# Fitting a nanobody to a charged and oily surface

How does a binder cover oily side chains without leaving the charges beside them short of partners? This site on UPF0235 protein CFBP5473_02095, from Rhizobiaceae, poses that problem: a helix carries acidic residues next to exposed isoleucines, with strands and loops alongside. All structures and binding outcomes here are computed predictions, not laboratory measurements.

Target sequence: MEHHLSDGRLSQGEAWQQFGDHLRLSVRLTPSGGRDSIDGLEQDADGQTFVKARVTAVPENGKANKALVALLSKSLKRPKSSITFISGETSRKKILRLDGEPEDLIISLQKLLSL

Starting nanobody: QVQLQESGGGLVQPGGSLRLSCAASGFTGPVLVLNWVRQAPGEGREWVSSIAARTGKAYYADSVKGRFTIARDNVKNTLYLLMDSLKSDDTAVYYCARPGPSANSNGFPYDSWGQGTQVTVSS

Folding the sequences together gives this model.
Amino acid sequence: MEHHLSDGRLSQGEAWQQFGDHLRLSVRLTPSGGRDSIDGLEQDADGQTFVKARVTAVPENGKANKALVALLSKSLKRPKSSITFISGETSRKKILRLDGEPEDLIISLQKLLSL
Amino acid sequence: QVQLQESGGGLVQPGGSLRLSCAASGFTGPVLVLNWVRQAPGEGREWVSSIAARTGKAYYADSVKGRFTIARDNVKNTLYLLMDSLKSDDTAVYYCARPGPSANSNGFPYDSWGQGTQVTVSS
């Protein structure tokens, strides 16, 4: 059954889902952390998988969200403008859109997460 | 389901060459990315190379760039890693793998593995 992404999760609980001209990425963001970093994959109690990220920025006024986009841009070597929110702007669990060739994006994520 | 079987490893002198093969059976999803990953004794797994199935675009770790070539034969459904100018640091078990971000919660982004093939480079 087709669903809107209004509930903030990808349909199979996967950390990313491929589309024709973009990838959707499931992220759990920890604001006010000790450093800006991508910390690997995590599965929650409901079986959903997230890319874990932390930023030093506080959550207020979209600062943590802006820092997350900057962190992903740097980590994946992609422009900030190619990284936008689909859902979860006020939640720690978010879905982001990454514009670009999906195979290239998947390879970049694999490199980032296997380190 | 995708099944992966590596072969072609062996003992080789520094500066030598090997060709690894990965026989893939089963079926692809909407995007097929295939990877070579290696694990040296006492170390974690290291990404070596990837190929995008739709475009044939190849990617390499800096440690192997210019020495290794990844290729895919779509007719035989076989992935290759051509290794030239081998060094002792290339000694490892080599695996072919596919991406698997959602079904594996240990933080490693690959979900299908072969048994691996041993490459040993010794003087």
């Amino acid at each position: 059954m087709e669903h809107h992404l209004s509930d903030g999760r990808l349909s199979q609980g996967e950390a990313w889902q491929q589309f024709g001209d973009h990838l959707r990425l499931s992220v759990r963001l920890t604001p006010s952390g000790g450093r800006d970093s991508i910390d690997g994959l995590e599965q929650d109690a409901d079986g959903q998988t997230f890319v874990k990220a932390r930023v030093t920025a506080v959550p207020e006024n979209g600062k943590a969200n802006k820092a997350l986009v900057a962190l992903l841009s740097k980590s994946l070597k992609r422009p900030k403008s190619s990284i936008t929110f689909i859902s979860g702007e006020t939640s720690r669990k978010k879905i982001l859109r990454l514009d670009g060739e999906p195979e290239d994006l998947i390879i970049s994520l694999q490199k980032l997460l296997s380190l | 389901q995708v099944q992966l079987q590596e072969s072609g490893g062996g003992l080789v002198q520094p500066g030598g060459s090997l060709r690894l093969s990965c026989a893939a059976s089963g079926f692809t999803g909407p995007v097929l990315v295939l990877n070579w990953v290696r694990q040296a004794p006492g170390e974690g797994r290291e990404w070596v190379s990837s190929i995008a199935a739709r475009t044939g675009k190849a990617y390499y770790a800096d440690s192997v760039k210019g020495r290794f070539t990844i290729a895919r034969d779509n007719v035989k459904n076989t992935l290759y890693l051509l290794m030239d100018s081998l060094k002792s640091d290339d000694t490892a078990v080599y695996y072919c793998a596919r991406p698997g971000p959602s079904a594996n919660s240990n933080g490693f982004p690959y979900d299908s593995w072969g048994q691996g093939t041993q490459v040993t480079v010794s003087s």

Numbering is sequential along each chain, and residues belong to the nanobody unless assigned to the target. Its binding loops are CDR1, CDR2 and CDR3. Each step mutates the reference, the best design so far, and only improvements carry forward.

## CDR2 and the target helix

With Tyr59 to Phe and Ser105 to Gly, does the nanobody still hold the target as well? No, it is predicted to hold on less well. Tyr59 hydrogen-bonds to target Asp104 and rests against target Ile107, while Ser105 has no stable contact. Phenylalanine lacks the bonding hydroxyl, a possible cause, but the variant cannot be placed reliably.

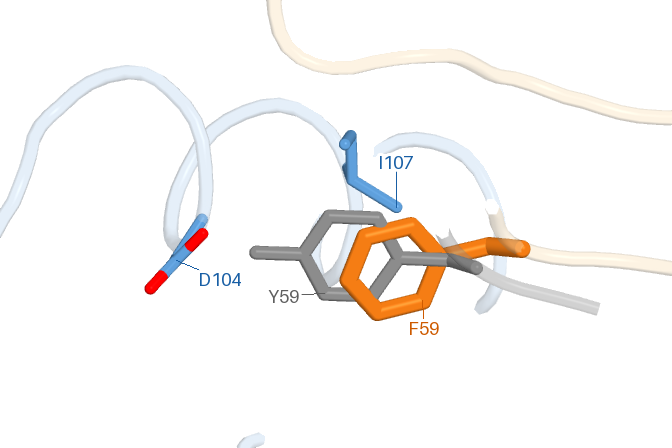
Tyr59 to Phe beside target Asp104 and Ile107, with the old side chain gray, the new one orange and target residues blue. Each close-up shows one of several predicted models, with close polar atoms joined by dashes; the text goes by what most predictions agree on, which may be fewer bonds.

Do Pro30 to Ser and Thr55 to Ser make a tighter or a looser binder? Tighter, by prediction, and this becomes the reference. Pro30 has no lasting contact, whereas Ser30 makes a backbone hydrogen bond with target Gln18. Thr55 only grazes target Glu103, but Ser55 bonds to it through both backbone and side chain. Leu32 also gains packing against target Ile106, and Pro101 against target Leu41 and Thr49. Either serine may help its loop settle.

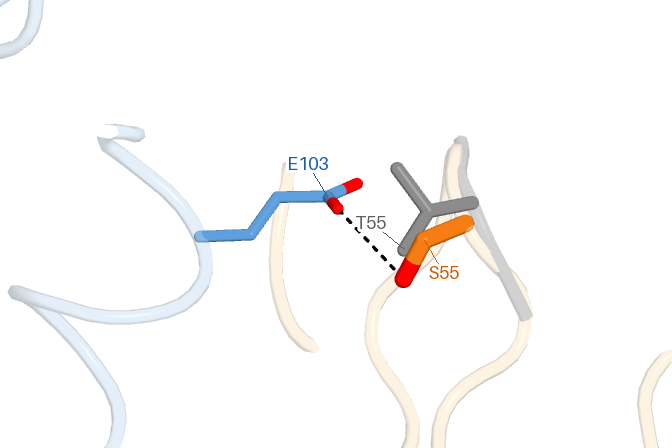
Thr55 to Ser beside target Glu103.

True or false: with Tyr59 to Ile and Tyr110 to His, the nanobody no longer binds as well. True, predicted binding is far weaker. In the reference, Tyr59 lies against target Ile107, while Tyr110 meets target Gln110 and hydrogen-bonds to target Ser114. The smaller replacements may cover the helix poorly, though no dependable structure emerges to show it.

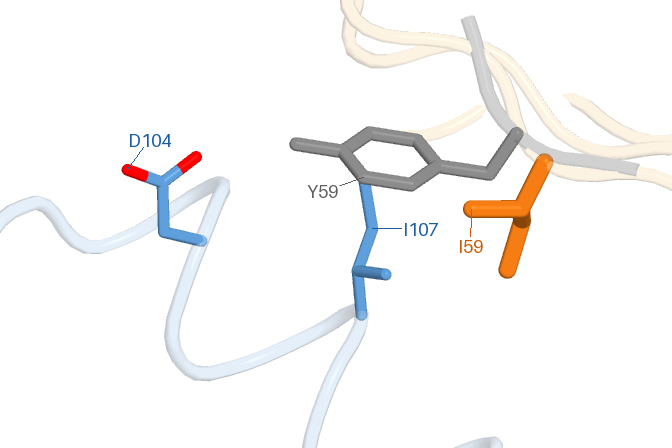
Tyr59 to Ile beside target Asp104 and Ile107.

## CDR1 and CDR3 across the site

After Val33 to Gly and Gly107 to Tyr, does the nanobody bind more or less avidly? Much less avidly, the prediction suggests. Val33 nestles among target Glu103, Ile106 and Ile107, and Gly107 skims target Leu41 and Leu113. The variant's placement is uncertain, but glycine could leave a hollow, and tyrosine could crowd a close approach.

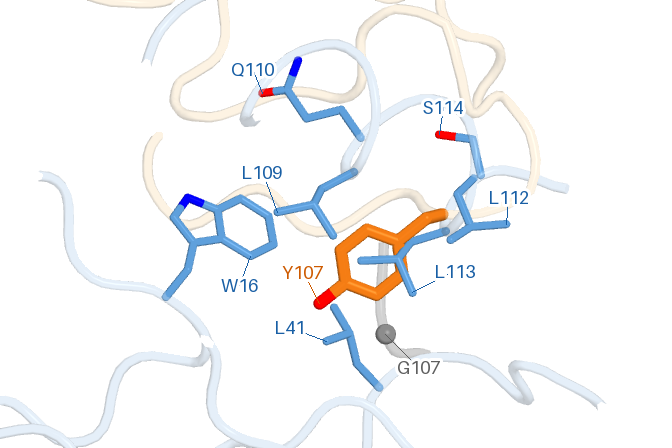
Gly107 to Tyr, overlaid on the earlier pose, near target Trp16, Leu41, Gln110 and Leu113.

Does a variant with Ser30 to Asp and Tyr110 to Phe hold on as well as before? Yes, its predicted hold is about equal, so the reference stays. Asp30 keeps the backbone bond with target Gln18. Phe110 loses the bond to target Ser114 but still leans on target Gln110, and Ser102 gains a backbone bond with target Thr49. The tyrosine hydroxyl seems dispensable here.

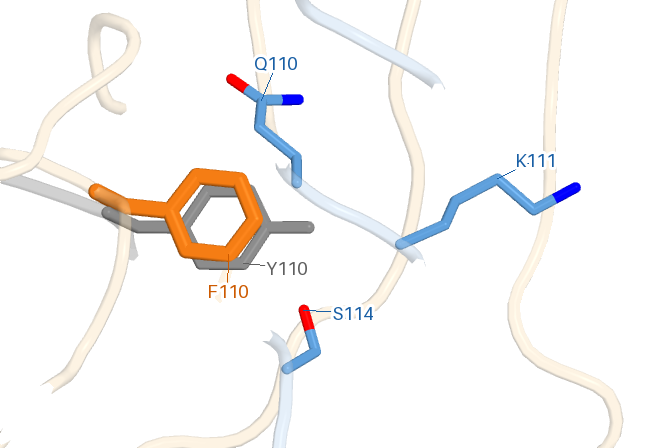
Tyr110 to Phe beside target Gln110, Lys111 and Ser114.

Is the nanobody a tighter or a looser binder with Val31 to Thr and Leu34 to Met? Far looser, as modelled. Neither original residue has a steady target contact, and of the replacements only Thr31 brushes target Glu103. However, Ser30 loses its bond with target Gln18, and Leu32 leaves target Gln18 and Glu103. One or both mutations probably disturb the shape of CDR1.

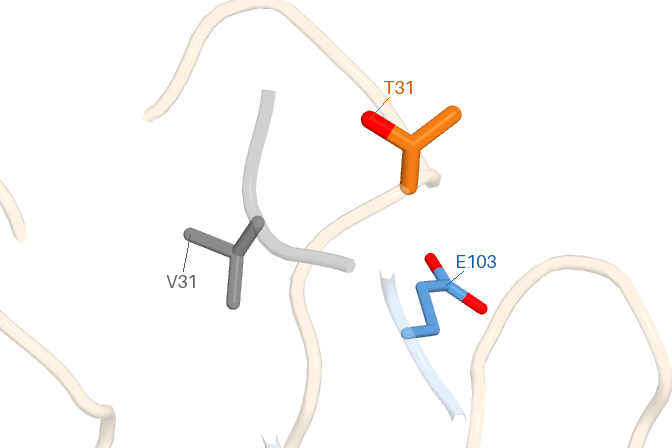
Val31 to Thr near target Glu103, with the old binder overlaid on the new pose.

True or false: Pro101 to Ser with Tyr110 to Phe weakens binding. False, predicted binding improves, and both mutations enter the reference. Pro101 sits against target Ala15, Leu41 and Thr49. Ser101 instead hydrogen-bonds to target Glu14 and the backbone of target Ala15 and Trp16, including a backbone-to-backbone bond with that alanine. Ala103 gains contacts with target Gln43 and Thr49, while Phe110 keeps target Gln110 and drops the bond to target Ser114. Replacing proline frees a backbone NH, a plausible benefit, though the mutations are not tested separately.

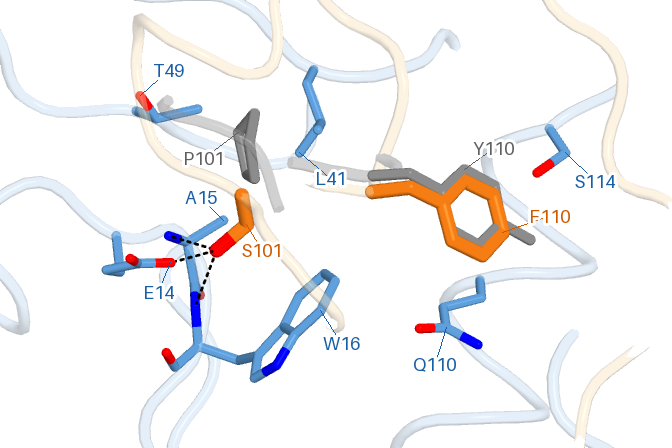
Pro101 to Ser and Tyr110 to Phe, with target Glu14, Ala15, Trp16, Gln110 and Ser114.

## Around target Glu103 and Trp16

After Ala52 to Ser and Phe110 to Tyr, is binding more or less avid? Much less avid, by prediction. Ala52 contacts target Glu103 and Phe110 contacts target Gln110, but the variant has no trustworthy pose to compare. Since earlier references accommodate Tyr110, suspicion falls on the added hydroxyl at position 52, without proof.

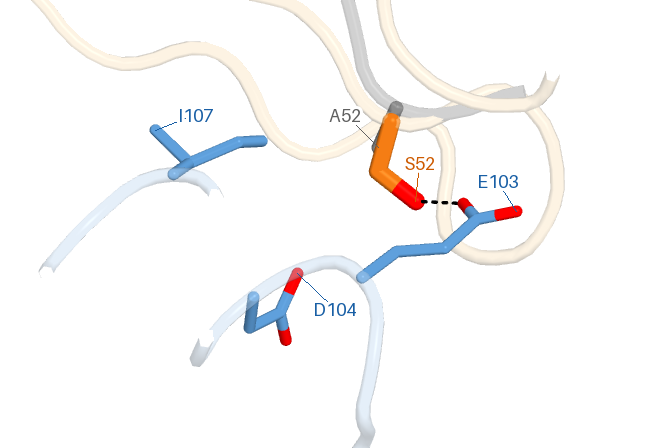
Ala52 to Ser beside target Glu103, Asp104 and Ile107.

With Ser30 to Asn and Ala52 to Gly, is the hold as good as before? Yes, it is computed to be about the same, leaving the reference unchanged. Asn30 preserves the backbone bond with target Gln18, while Gly52 scarcely reaches target Glu103. New bonds from Ser50 to target Gln110 and Tyr59 to target Asp104 may offset losses, including the Ser101 bond to target Glu14.

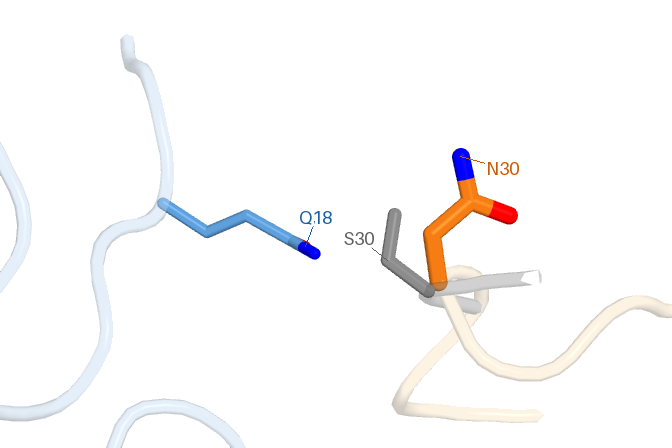
Ser30 to Asn beside target Gln18.

Relative to the reference, do Arg54 to Tyr and Ser101 to Asn tighten or loosen binding? They are predicted to loosen it. Arg54 forms salt bridges with target Glu101 and Glu103. Neutral tyrosine loses both, keeping only packing and a backbone bond with the latter. Asn101 retains the backbone pairing with target Ala15 but makes no hydrogen bond to target Glu14. Either loss could matter.

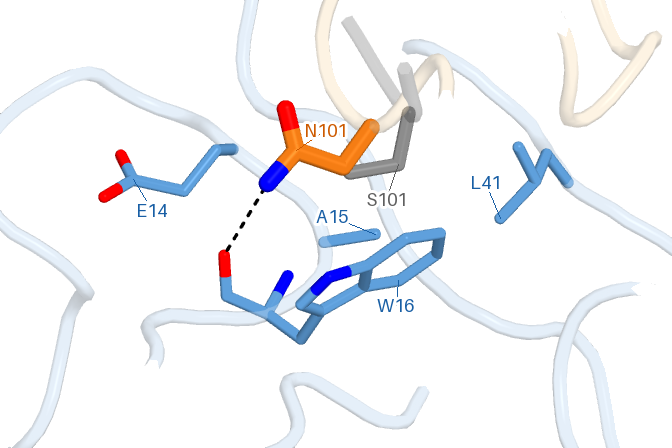
Ser101 to Asn among target Glu14, Ala15, Trp16 and Leu41.

True or false: with Ser50 to Ala and Gly107 to Ala, binding falls short of the reference. True, and by a large predicted margin. Ala50 touches target Ile107 as serine does, but Ala107 loses glycine's faint contact with target Leu41. The nanobody shifts, parting Leu32 from target Gln18 and Pro102, and Val33 from target Ile106. CDR3 may need glycine's flexibility, although the missing Ser50 hydroxyl could also contribute.

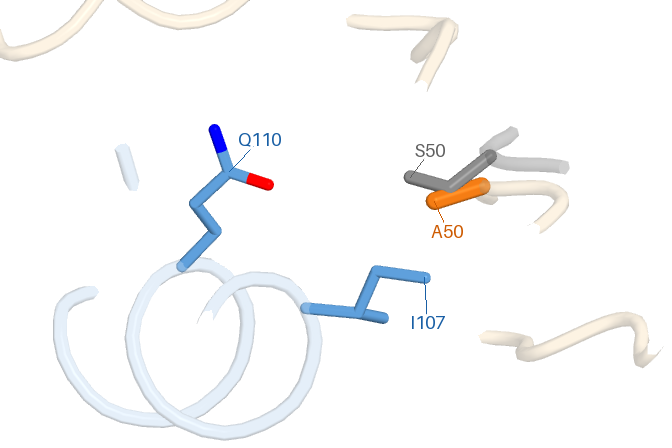
Ser50 to Ala beside target Ile107 and Gln110.

Following Ala53 to Val and Ser101 to Ala, does the nanobody bind more or less avidly? Apparently neither: predicted binding looks unchanged, and the reference stays. Val53 keeps the backbone bond with target Glu103. Ala101 gives up serine's side-chain bonds, yet still pairs with the backbone of target Ala15 and touches target Trp16. This suggests that the backbone at 101 matters more than the hydroxyl.

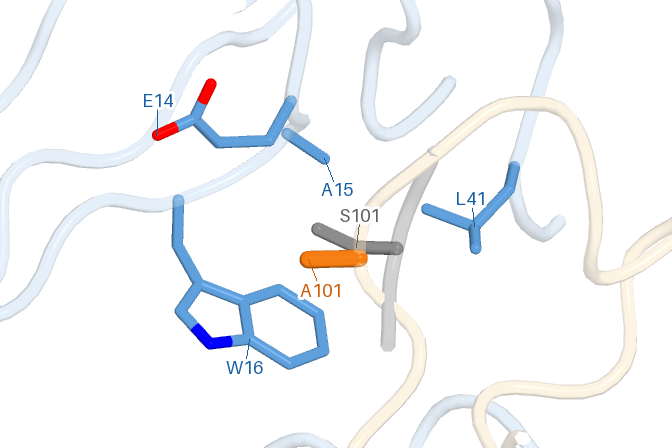
Ser101 to Ala among target Glu14, Ala15, Trp16 and Leu41.

## The base of CDR3 and the helix face

Does the nanobody hold on as well with Ser55 to Lys and Pro99 to Gln? No, its predicted hold is far weaker. Lys55 trades serine's bonds with target Glu103 for glancing contact, despite its complementary charge. Pro99 spans target Ile106 and Gln110, but Gln99 keeps only the isoleucine. The pose moves, and new CDR3 backbone bonds with target Trp16 and Gln18 apparently cannot compensate as Ser30 and Asn35 lose their bonds to the target.

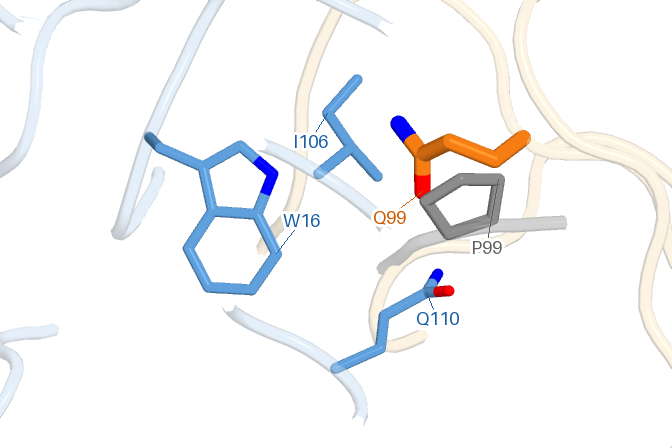
Pro99 to Gln beside target Trp16, Ile106 and Gln110.

Is a variant with Gly100 to Asn and Phe110 to His a tighter or a looser binder? Looser, as computed. Position 100 swaps a marginal contact with target Trp16 for one with target Glu14. His110 loses phenylalanine's packing against target Gln110, and neighboring Pro109 leaves target Gln110 and Leu113. A smaller, more polar ring may support this corner less well, though Asn100 could share responsibility.

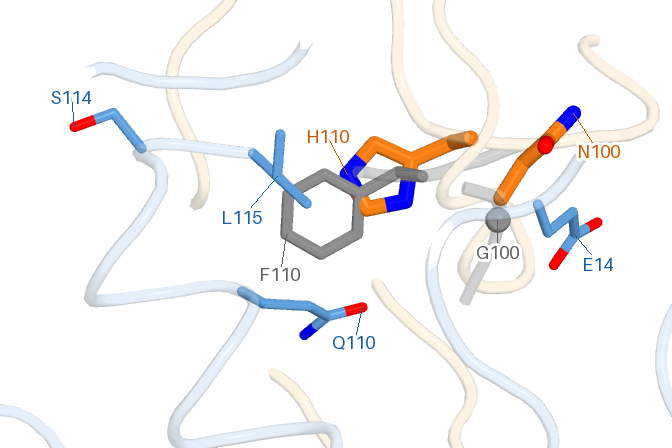
Phe110 to His and Gly100 to Asn, with target Glu14, Gln110, Ser114 and Leu115.

True or false: after Ala52 to Val and Gly100 to Ser, the nanobody no longer matches the reference. True, it is expected to bind less well. Val52 still meets target Glu103, and Ser100, like glycine, touches the target only lightly. Despite some new bonds elsewhere, those from Ser30 to target Gln18 and Asn35 to target Gln110 disappear. Added bulk at either position may nudge CDR1 out of place.

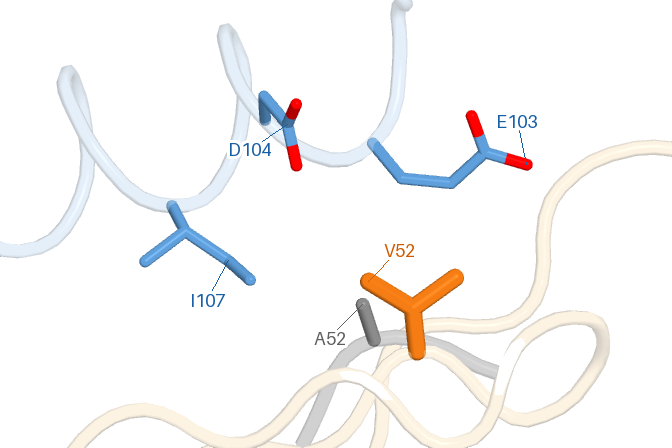
Ala52 to Val beside target Glu103, Asp104 and Ile107.

## The acidic patch and the CDR3 tip

With Arg54 to Glu and Gly107 to Tyr, is binding more or less avid? Far less avid, according to the prediction. Glutamate puts a negative charge where arginine pairs with target Glu101 and Glu103, and tyrosine adds a large ring where glycine brushes target Leu41. Repulsion and crowding are both plausible, but no reliable complex is available to distinguish them.

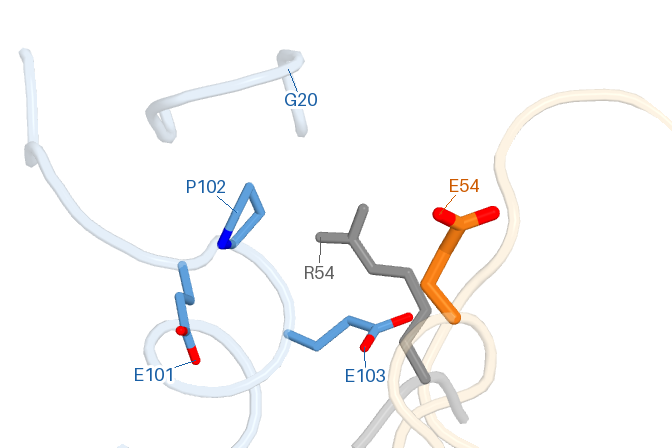
Arg54 to Glu beside target Gly20, Glu101, Pro102 and Glu103.

Do Ser101 to Val and Ala103 to Pro leave the hold as good as before? No, the modelled hold weakens. Val101 keeps the backbone pairing with target Ala15 but lacks serine's side-chain bonds. Pro103 loses alanine's backbone bond with target Thr49 and most contact with target Gln43. Since alanine is tolerated at 101, valine's bulk or proline's missing NH seems a likelier cause than the lost hydroxyl.

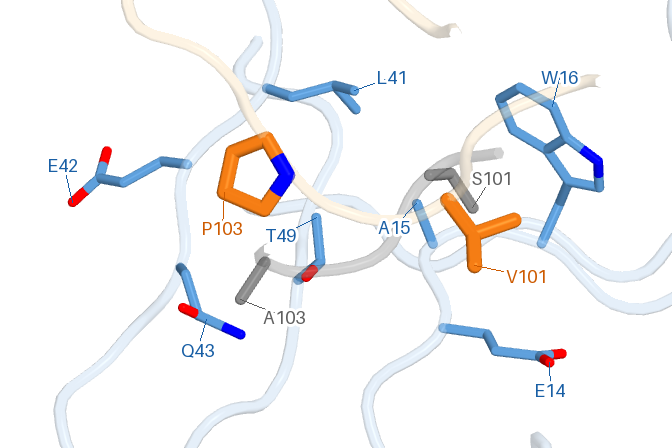
Ser101 to Val and Ala103 to Pro, with target Glu14, Ala15, Trp16, Gln43 and Thr49.

Do Val31 to Ile and Asn106 to Arg give a tighter or a looser binder? Tighter, in the prediction, and the pair joins the reference. Neither position has a steady target contact before or after, so direct contacts do not explain the gain. An effect on loop shape or overall charge is possible.

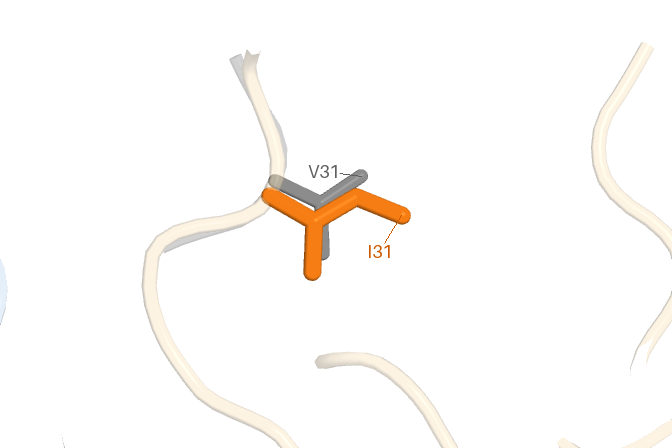
Val31 to Ile, with no target residue close enough to draw.

True or false: Ala52 to Val with Tyr59 to Phe binds less well than the reference. True, predicted binding drops sharply. Ala52 fits against target Glu103, while Tyr59 bonds to target Asp104 and covers target Ile107. The variant cannot be positioned with confidence, so crowding at 52 and the missing hydroxyl at 59 both remain candidates.

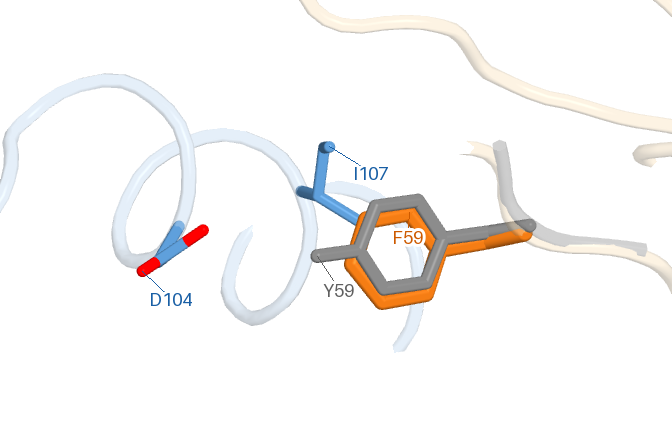
Tyr59 to Phe, overlaid on the earlier pose, beside target Asp104 and Ile107.

## The whole interface

The best design combines Pro30 to Ser, Val31 to Ile, Thr55 to Ser, Pro101 to Ser, Asn106 to Arg and Tyr110 to Phe. It is predicted to bind far better than the starting nanobody, with moderate confidence in its interface.

Final nanobody: QVQLQESGGGLVQPGGSLRLSCAASGFTGSILVLNWVRQAPGEGREWVSSIAARSGKAYYADSVKGRFTIARDNVKNTLYLLMDSLKSDDTAVYYCARPGSSANSRGFPFDSWGQGTQVTVSS

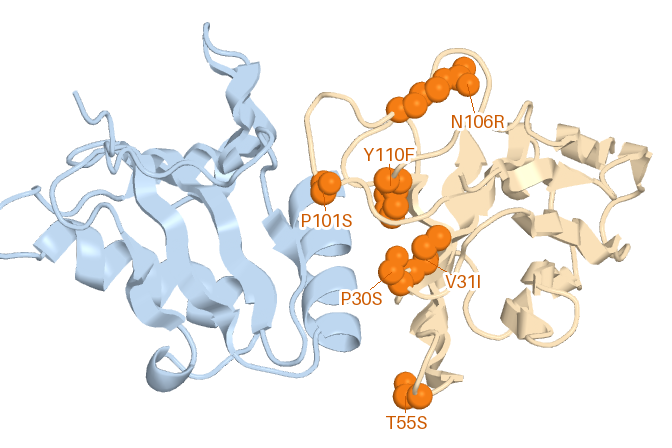
The final complex, with the target pale blue, the nanobody pale orange and side chains that differ from the start as orange spheres.

What does this target want from a binder? Along its helix, the predictions favor nonpolar cover from Leu32, Val33, Pro99 and Pro109, with Phe or, in some backgrounds, Tyr at 110. Asn35 and Tyr59 supply hydrogen bonds to target Gln110 and Asp104, respectively. At target Glu101 and Glu103, they favor positively charged Arg54, supported by Ser55 and a tiny Ala or Gly at 52.

Beside the helix, backbone bonding appears central. Position 30 accepts Ser, Asp or Asn, position 101 suits a small Ser or Ala, and Ala103 reaches target Thr49.

The predictions disfavor designs that remove the charge at 54, strip the side chain from 33, replace Tyr59 or Pro99, enlarge Gly100 or Gly107, or put proline at 103. Even positions without direct contact, such as 31 and 34, deserve care. Because every mutation comes paired with another, these preferences remain inferences.